Side-chain replacements in a minibinder for a HAD hydrolase-like protein

The target, a HAD hydrolase-like protein from Bacillales, poses a mixed chemical problem. Its strands offer backbone hydrogen bonds, while nonpolar side chains lie close to charged ones, so a partner has to accommodate all three. Every structure and binding outcome here is computed rather than measured.

Target sequence: MLQALIFDMDGTLFQTDKILELSLDDTFDHLRSLQLWDTVTPIDKYREIMGVPLPKVWEALLPDHSIEIREQTDAYFLDRIIENIKSGKGSLYPNVKEIFTYIKENNCSIYIASNGLKEYLRAIVTYYALDKWVIE

Starting binder, 63 residues: EHRIYQFDRDTGELREVDRDEVPENYLTVPAPDPSARGASITFDEDGGVLIQYEDGRATLIRP

In silico complex, binder last:
């Protein structure tokens, strides 16, 4: 008898790519306001390299900028991700809350798998009240 | 290499747990392929949970 389900947060429960692309555009708007970027957000290049560690992302997207600018950009991007989630600009996939309720009613435990920062995960759980659908 | 979390019953917060704390009879519901653009989660006709990915994969869960 099945006793537990382990769900990946990113790409199964939460539309992580949506929030990342939105936050990337915010980040490049910021760079444009500082006159550090002068074209469109390189969204297609970002999509080609998704999955690499963040420092490697900035090396690829900002190869002609200083390491100081890349580090500032990284920090800005991470802050935008959290703030966009807290502002409700992310999305769960359909029926997540109903699925959690069904699983709980069948006496199966729910676990979350992720390599995301704890602050990122907390923002998702808090905004969508996911604990309510697992505990209650 | 993903970290695993459980919801704390008293606080509702995520608490990191070791794999050994997960009951032995478990199923992992993986993320889609990185090139896929998302998942759709629905109930099937028999009351199971169907997860479909943009790349055509599907998983049926019947706890």
């Amino acid at each position: 008898m099945l006793q537990a389900l382990i769900f990946d947060m990113d790409g199964t429960l939460f539309q992580t790519d949506k929030i990342l692309e939105l936050s990337l555009d915010d980040t490049f708007d910021h760079l444009r306001s500082l006159q550090l970027w002068d074209t469109v957000t390189p969204i297609d290049k970002y999509r080609e390299i998704m999955g690499v560690p963040l420092p490697k992302v900035w090396e690829a997207l900002l190869p002609d900028h200083s390491i100081e600018i890349r580090e500032q950009t990284d920090a800005y991007f991470l802050d935008r991700i959290i703030e966009n989630i807290k502002s409700g600009k992310g999305s769960l996939y359909p029926n997540v809350k109903e699925i959690f309720t069904y699983i709980k009613e069948n006496n199966c435990s729910i676990y979350i798998a992720s390599n995301g920062l704890k602050e990122y995960l907390r923002a998702i759980v808090t905004y969508y009240a996911l604990d309510k659908w697992v505990i209650e | 290499e993903h970290r695993i979390y459980q919801f704390d019953r008293d606080t509702g917060e995520l608490r990191e747990v070791d794999r050994d704390e997960v009951p032995e009879n478990y199923l992992t519901v993986p993320a889609p392929d990185p090139s896929a653009r998302g998942a759709s989660i629905t109930f099937d006709e028999d009351g199971g949970v169907l997860i479909q990915y943009e790349d055509g994969r599907a998983t049926l869960i019947r706890p």

Each variant is built on the reference, the best design so far, which is initially the starting binder. Replacements are always in the binder.

The first variant is Asn25→Met/Tyr53→Leu. Loop residue Asn25 hydrogen-bonds to the backbone of target Met1, Gln3 and Ala4, while Tyr53, in strand 5, has no stable contact. The pair leaves predicted affinity about unchanged. Met25 gives up the Met1 bond but keeps the main-chain pairing, which may be what matters here.

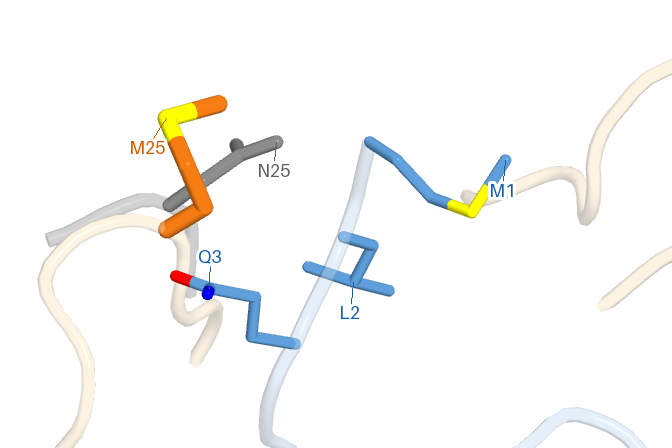
Asn25→Met beside target Met1, Leu2 and Gln3, with the old side chain gray, the new one orange and target residues blue. Throughout, dashed lines are the polar contacts of just the one model drawn; the description keeps to bonds found in a majority of the models.

In Gln6→His/Ala31→Lys, the strand 1 glutamine originally rests on target Tyr111, and the loop alanine's backbone bonds to target Thr12. When these replacements are introduced, the modelled complex is weaker. His6 stays on Tyr111, Lys31 turns to target Asp8 and Asp10, and binder Val29 loses its backbone bond to Asp8, suggesting disturbed strand pairing.

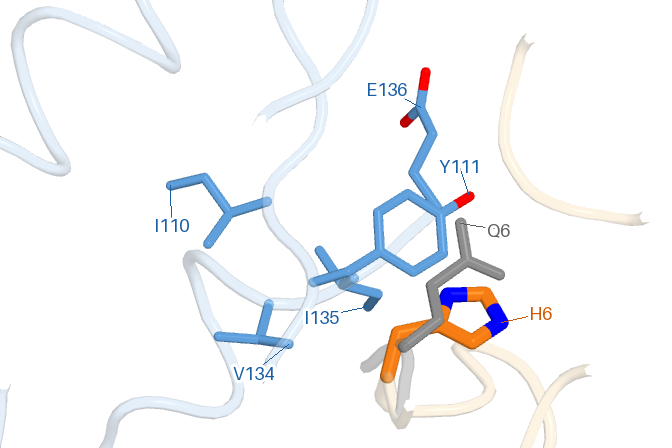
Gln6→His with target Ile110, Tyr111, Val134 and Ile135.

Tyr5→Phe/Glu21→Lys alters a strand 1 tyrosine that pairs with target Ile112 and touches Leu121, plus a loop glutamate that grazes target Tyr111. Relative to the reference, the predicted interaction is neither clearly stronger nor weaker. Phe5 retains both partners, so the hydroxyl seems dispensable.

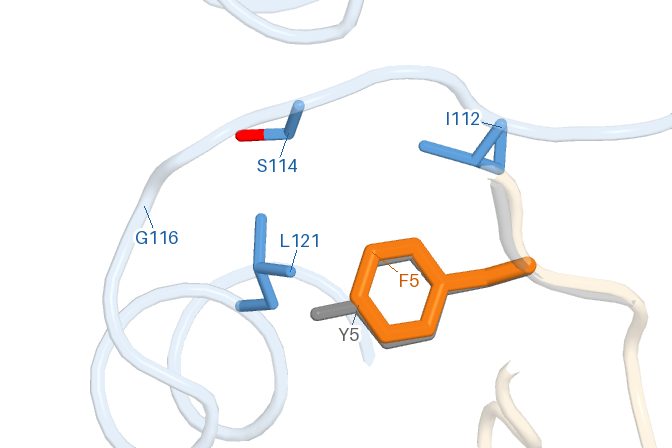
Tyr5→Phe with target Ile112, Ser114 and Leu121.

Asn25→Met/Ala36→Gly again replaces the asparagine bonded to target Met1, along with a loop alanine lacking any lasting contact. In their presence, computed binding appears essentially unaffected. Met25 again preserves the backbone pairing, and Gly36 only brushes target Asp17.

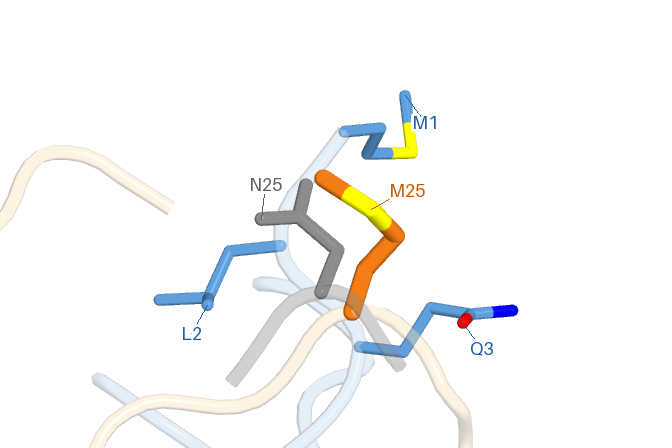
Asn25→Met near target Met1, Leu2 and Gln3.

Next is Phe7→Met/Leu27→Ile. Phe7, in strand 1, sits among target Ile112, Val125, Leu130, Asp131 and Val134, and Leu27, in strand 3, lies against target Leu2 and Leu5. The pair sharply lowers predicted affinity. Ile27 keeps its contacts, but the binder shifts and Met7 meets target Phe100, Ile110 and Val125. A flexible chain may substitute poorly for the broad ring.

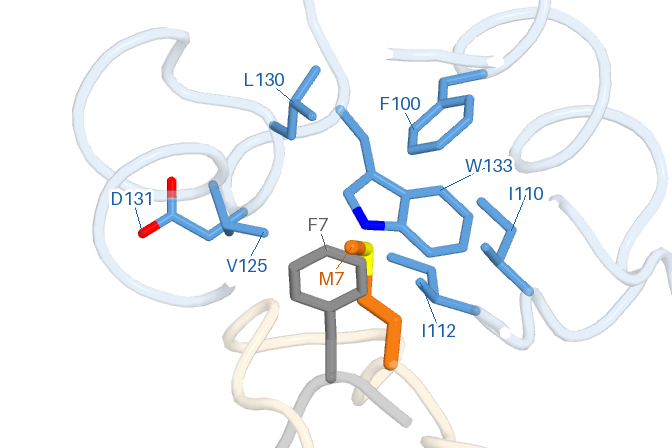
Phe7→Met among target Phe100, Ile110, Ile112 and Val125.

Glu13→Trp/Leu27→Met changes the same leucine and a strand 2 glutamate salt-bridged to target Arg122. With both introduced, the modelled complex is much weaker. Met27 keeps leucine's partners, while Trp13 lies against target Lys118 and Arg122 without balancing their charge, a plausible cause.

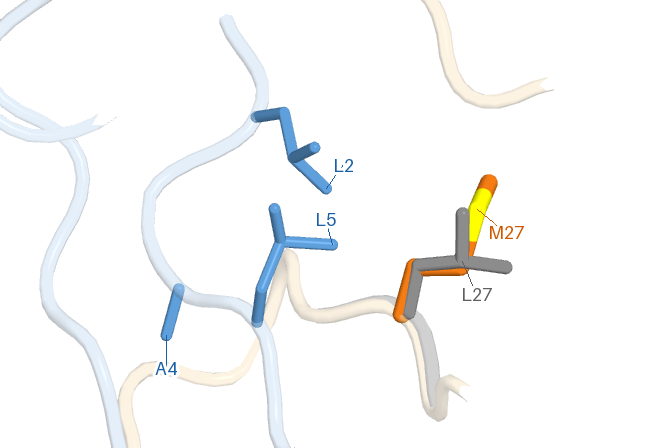
Leu27→Met with target Leu2, Ala4 and Leu5.

Leu27→Met/Ile41→Leu combines that strand 3 replacement with one in strand 4, where Ile41 touches target Ile99. Relative to the reference, the predicted interaction is stronger, and both replacements are carried forward. Met27 keeps target Leu5 and its backbone pairing. Leu41 holds Ile99 and adds a backbone bond to target Asn95, while binder Arg37 gains a salt bridge to target Asp17. The binder may seat better, though neither replacement is isolated. Methionine's presence here also points toward Trp13 as the previous variant's problem.

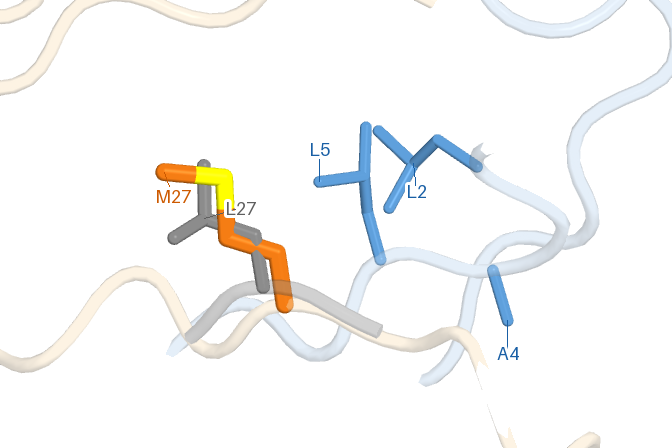
Leu27→Met beside target Leu2, Ala4 and Leu5.

In Arg3→Val/Ala39→Pro, the strand 1 arginine originally pairs with target Ser114 and bonds to the backbone of Asn115 and Gly116. The loop alanine touches target Thr12 and Tyr93. With this pair, computed binding appears diminished. Val3 keeps only the Ser114 pairing, Pro39 loses Tyr93, and binder Arg37 loses its salt bridge. Either the missing positive charge or a stiffer loop could be responsible.

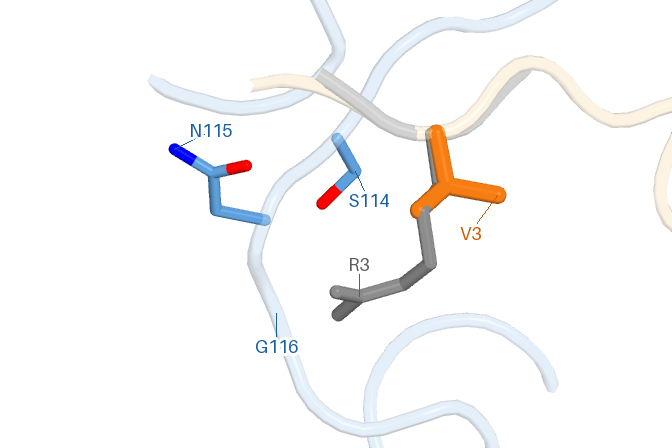
Arg3→Val with target Ser114, Asn115 and Gly116.

Arg3→Met/Arg9→Ala removes that arginine and another, in a loop against target Ile135. This greatly lowers predicted affinity. Met3 retains only backbone pairing, Ala9 moves to target Lys104, and binder His2, Ile4 and Gln6 lose contacts, suggesting that strand 1 settles differently.

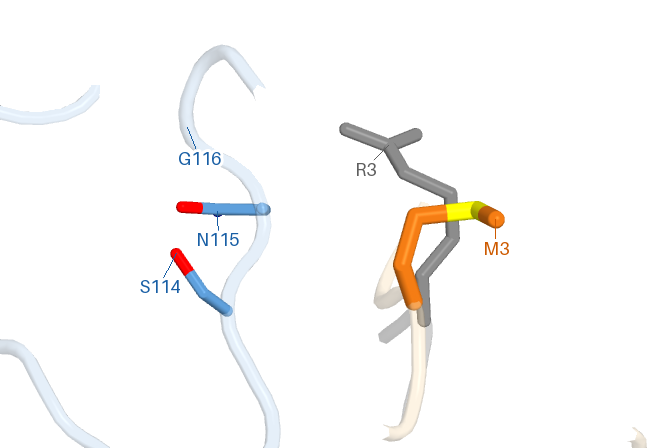
Arg3→Met with target Ser114, Asn115 and Gly116.

Gln6→Phe/Val22→Ile follows. In this reference, Gln6 bonds to the backbone of target Ile110 and Ile135, and loop residue Val22 touches target Ile6 and Tyr111. When the pair is introduced, the modelled complex is weaker. Ile22 keeps both contacts, but Phe6 touches only Tyr111. The glutamine amide probably suits this stretch of backbone better than a ring does.

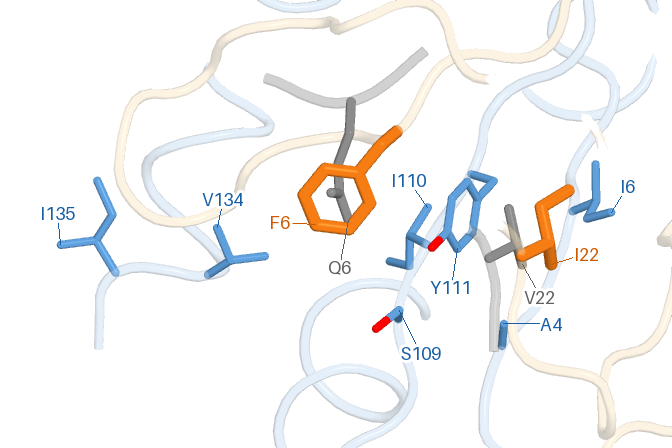
Gln6→Phe/Val22→Ile with target Ile6, Ile110, Tyr111 and Ile135.

Gly48→Glu/Pro63→Asn replaces a strand 5 glycine whose backbone bonds to target Tyr102, and the terminal proline lying on target Tyr102, Asn106 and Cys108. Against the reference, the predicted interaction is weaker. Glu48 scarcely reaches Tyr102 and Asn63 engages only Asn106, so a looser hold on the tyrosine may be the cost.

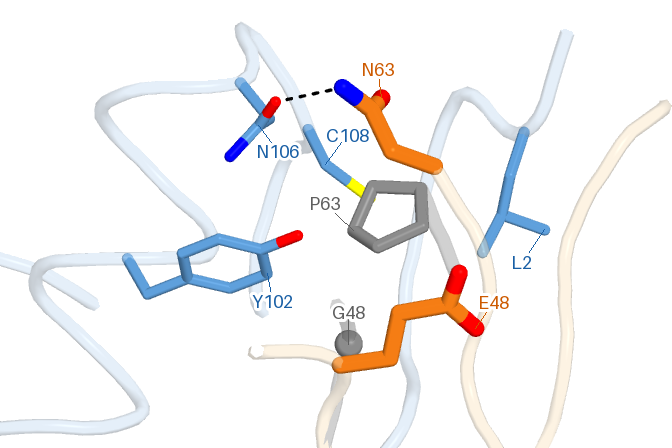
Gly48→Glu/Pro63→Asn with target Tyr102, Asn106 and Cys108.

In Leu14→Lys/Glu21→Arg, the strand 2 leucine originally covers target Leu121, Arg122 and Val125, while the glutamate skims target Tyr111. In their presence, computed binding appears greatly diminished. Arg21 remains peripheral, and Lys14 touches only target Lys118, probably because its charge suits the helix's nonpolar patch poorly.

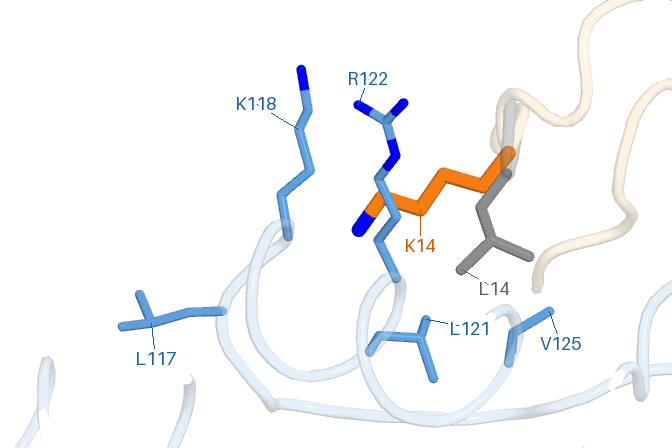
Leu14→Lys with target Lys118, Leu121, Arg122 and Val125.

His2→Lys/Arg3→Lys changes a loop histidine lying along target Ala113, Ser114 and Asn115, and the arginine bonded to target Asn115 and Gly116. The pair raises predicted affinity and joins the reference. Lys2 forms a salt bridge with target Asp8, a likely contributor. Lys3 keeps only the Ser114 pairing, as valine and methionine do, so charge may matter more here than arginine's hydrogen bonds.

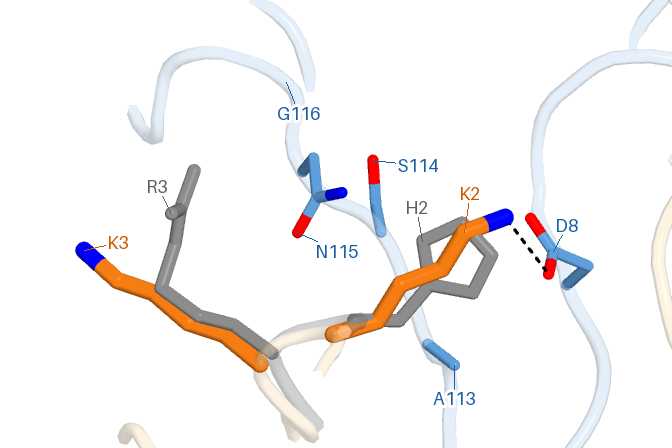
His2→Lys/Arg3→Lys with target Asp8, Ser114 and Asn115.

Pro23→Val/Tyr53→Ser replaces a loop proline nestled against target Gln3, Ala4 and Tyr111, and a tyrosine that now touches and hydrogen-bonds to target Thr12. With both introduced, the modelled complex is far weaker. Val23 keeps only Gln3, and Ser53 has no stable partner. Both losses could contribute, since the earlier, tolerated Tyr53 replacement had no contact to break.

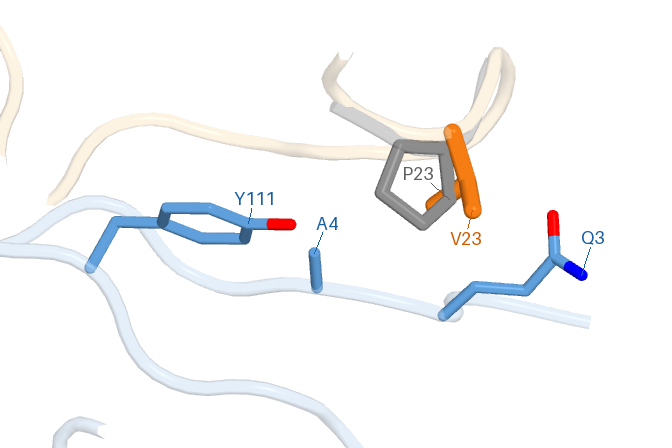
Pro23→Val with target Gln3, Ala4 and Tyr111.

Next is Phe7→Arg/Val49→Tyr. Binder Phe7 now touches target Asp131 and Ile135 and pairs with Val134, while Val49, in strand 5, rests on target Ile99 and Tyr102. Relative to the reference, the predicted interaction is much weaker. Both new residues keep those partners, but Arg7 also pairs with target Glu136, and binder Asp8 comes close to that acid. Repulsion, loss of the ring or crowding by Tyr49 may be at fault.

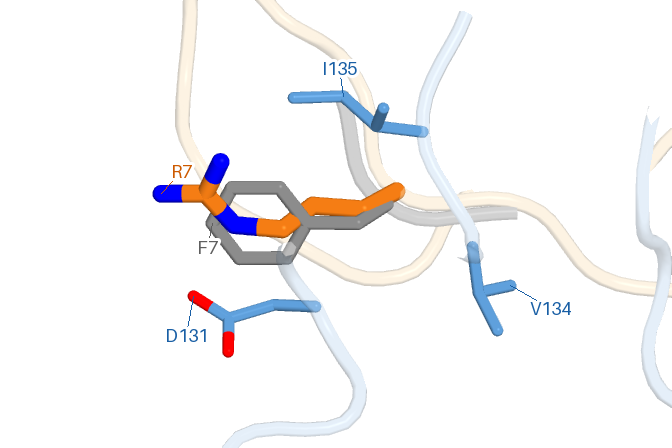
Phe7→Arg with target Asp131, Val134 and Ile135.

Arg37→Gln/Tyr53→Met replaces a loop arginine salt-bridged to target Asp17 and Glu21, and the tyrosine on target Thr12. In their presence, computed binding appears diminished. Gln37 merely grazes target Tyr93 and Pro94, and Met53 makes no lasting contact, so the lost polar links are a likely explanation.

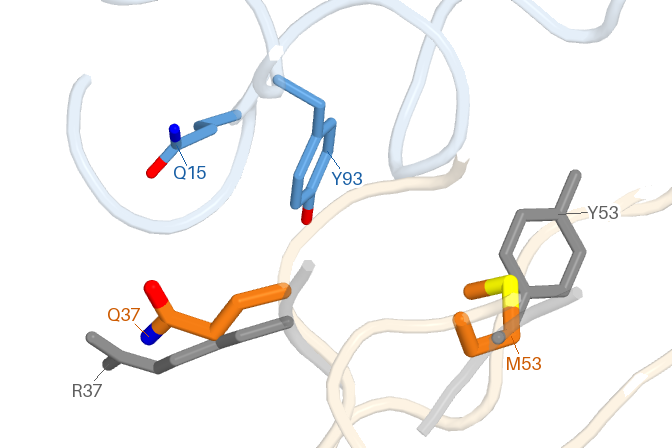
Arg37→Gln/Tyr53→Met near target Gln15 and Tyr93, with the old binder overlaid on the new pose.

Phe7→Trp/Arg9→Asp changes the ring beside target Asp131 and the arginine on target Ile135. The pair raises predicted affinity and is kept. Trp7 reaches target Val125 and Thr126 while retaining the Val134 pairing, so the larger ring may cover the helix better. Asp9 stays on Ile135 but sits near the like-charged Asp131, and its contacts do not explain the gain.

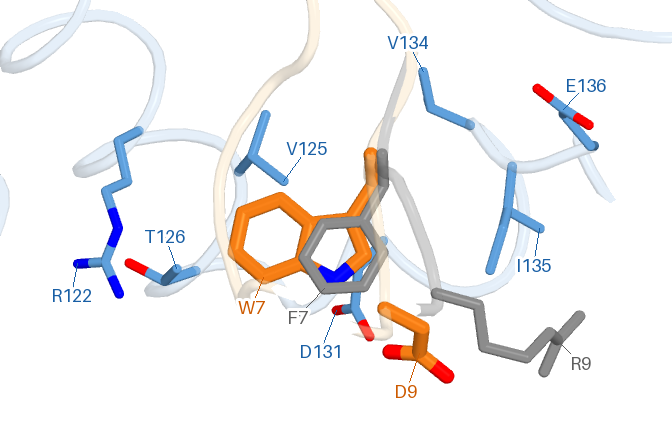
Phe7→Trp/Arg9→Asp with target Val125, Thr126, Asp131 and Ile135.

The best design overall carries His2→Lys/Arg3→Lys/Phe7→Trp/Arg9→Asp/Leu27→Met/Ile41→Leu. It is predicted to bind far better than the starting binder, with a confidently modelled interface.

Final sequence: EKKIYQWDDDTGELREVDRDEVPENYMTVPAPDPSARGASLTFDEDGGVLIQYEDGRATLIRP

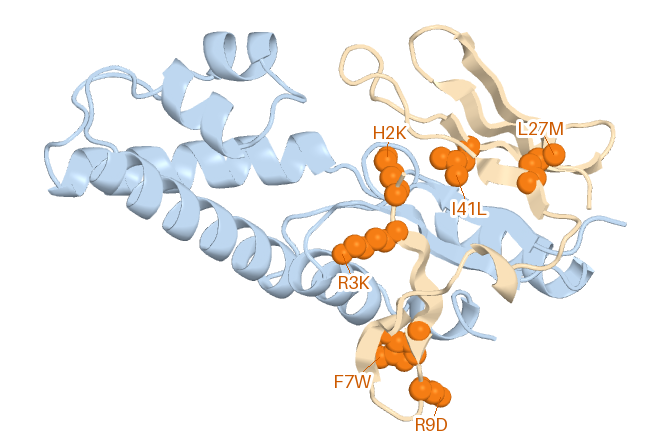
The final complex, with the target pale blue, the binder pale orange and the replaced side chains as orange spheres.

The predictions favor a binder that pairs its backbone with the target through positions 3, 5, 7, 25, 27 and 29. Around that framework they favor nonpolar packing: a large aromatic at 7, leucine at 14, proline at 23, methionine at 27 together with leucine at 41, and Gly48, Val49 and Pro63 around target Tyr102. The preferred polar groups are lysines at 2 and 3, glutamine at 6, glutamate at 13 facing target Arg122, arginine at 37 facing target Asp17, and tyrosine at 53. Because replacements come in pairs, these individual preferences remain inferences. The models argue against charge at 7 or 14, nonpolar residues at 3, rings at 6, and removing the salt bridges at 13 and 37.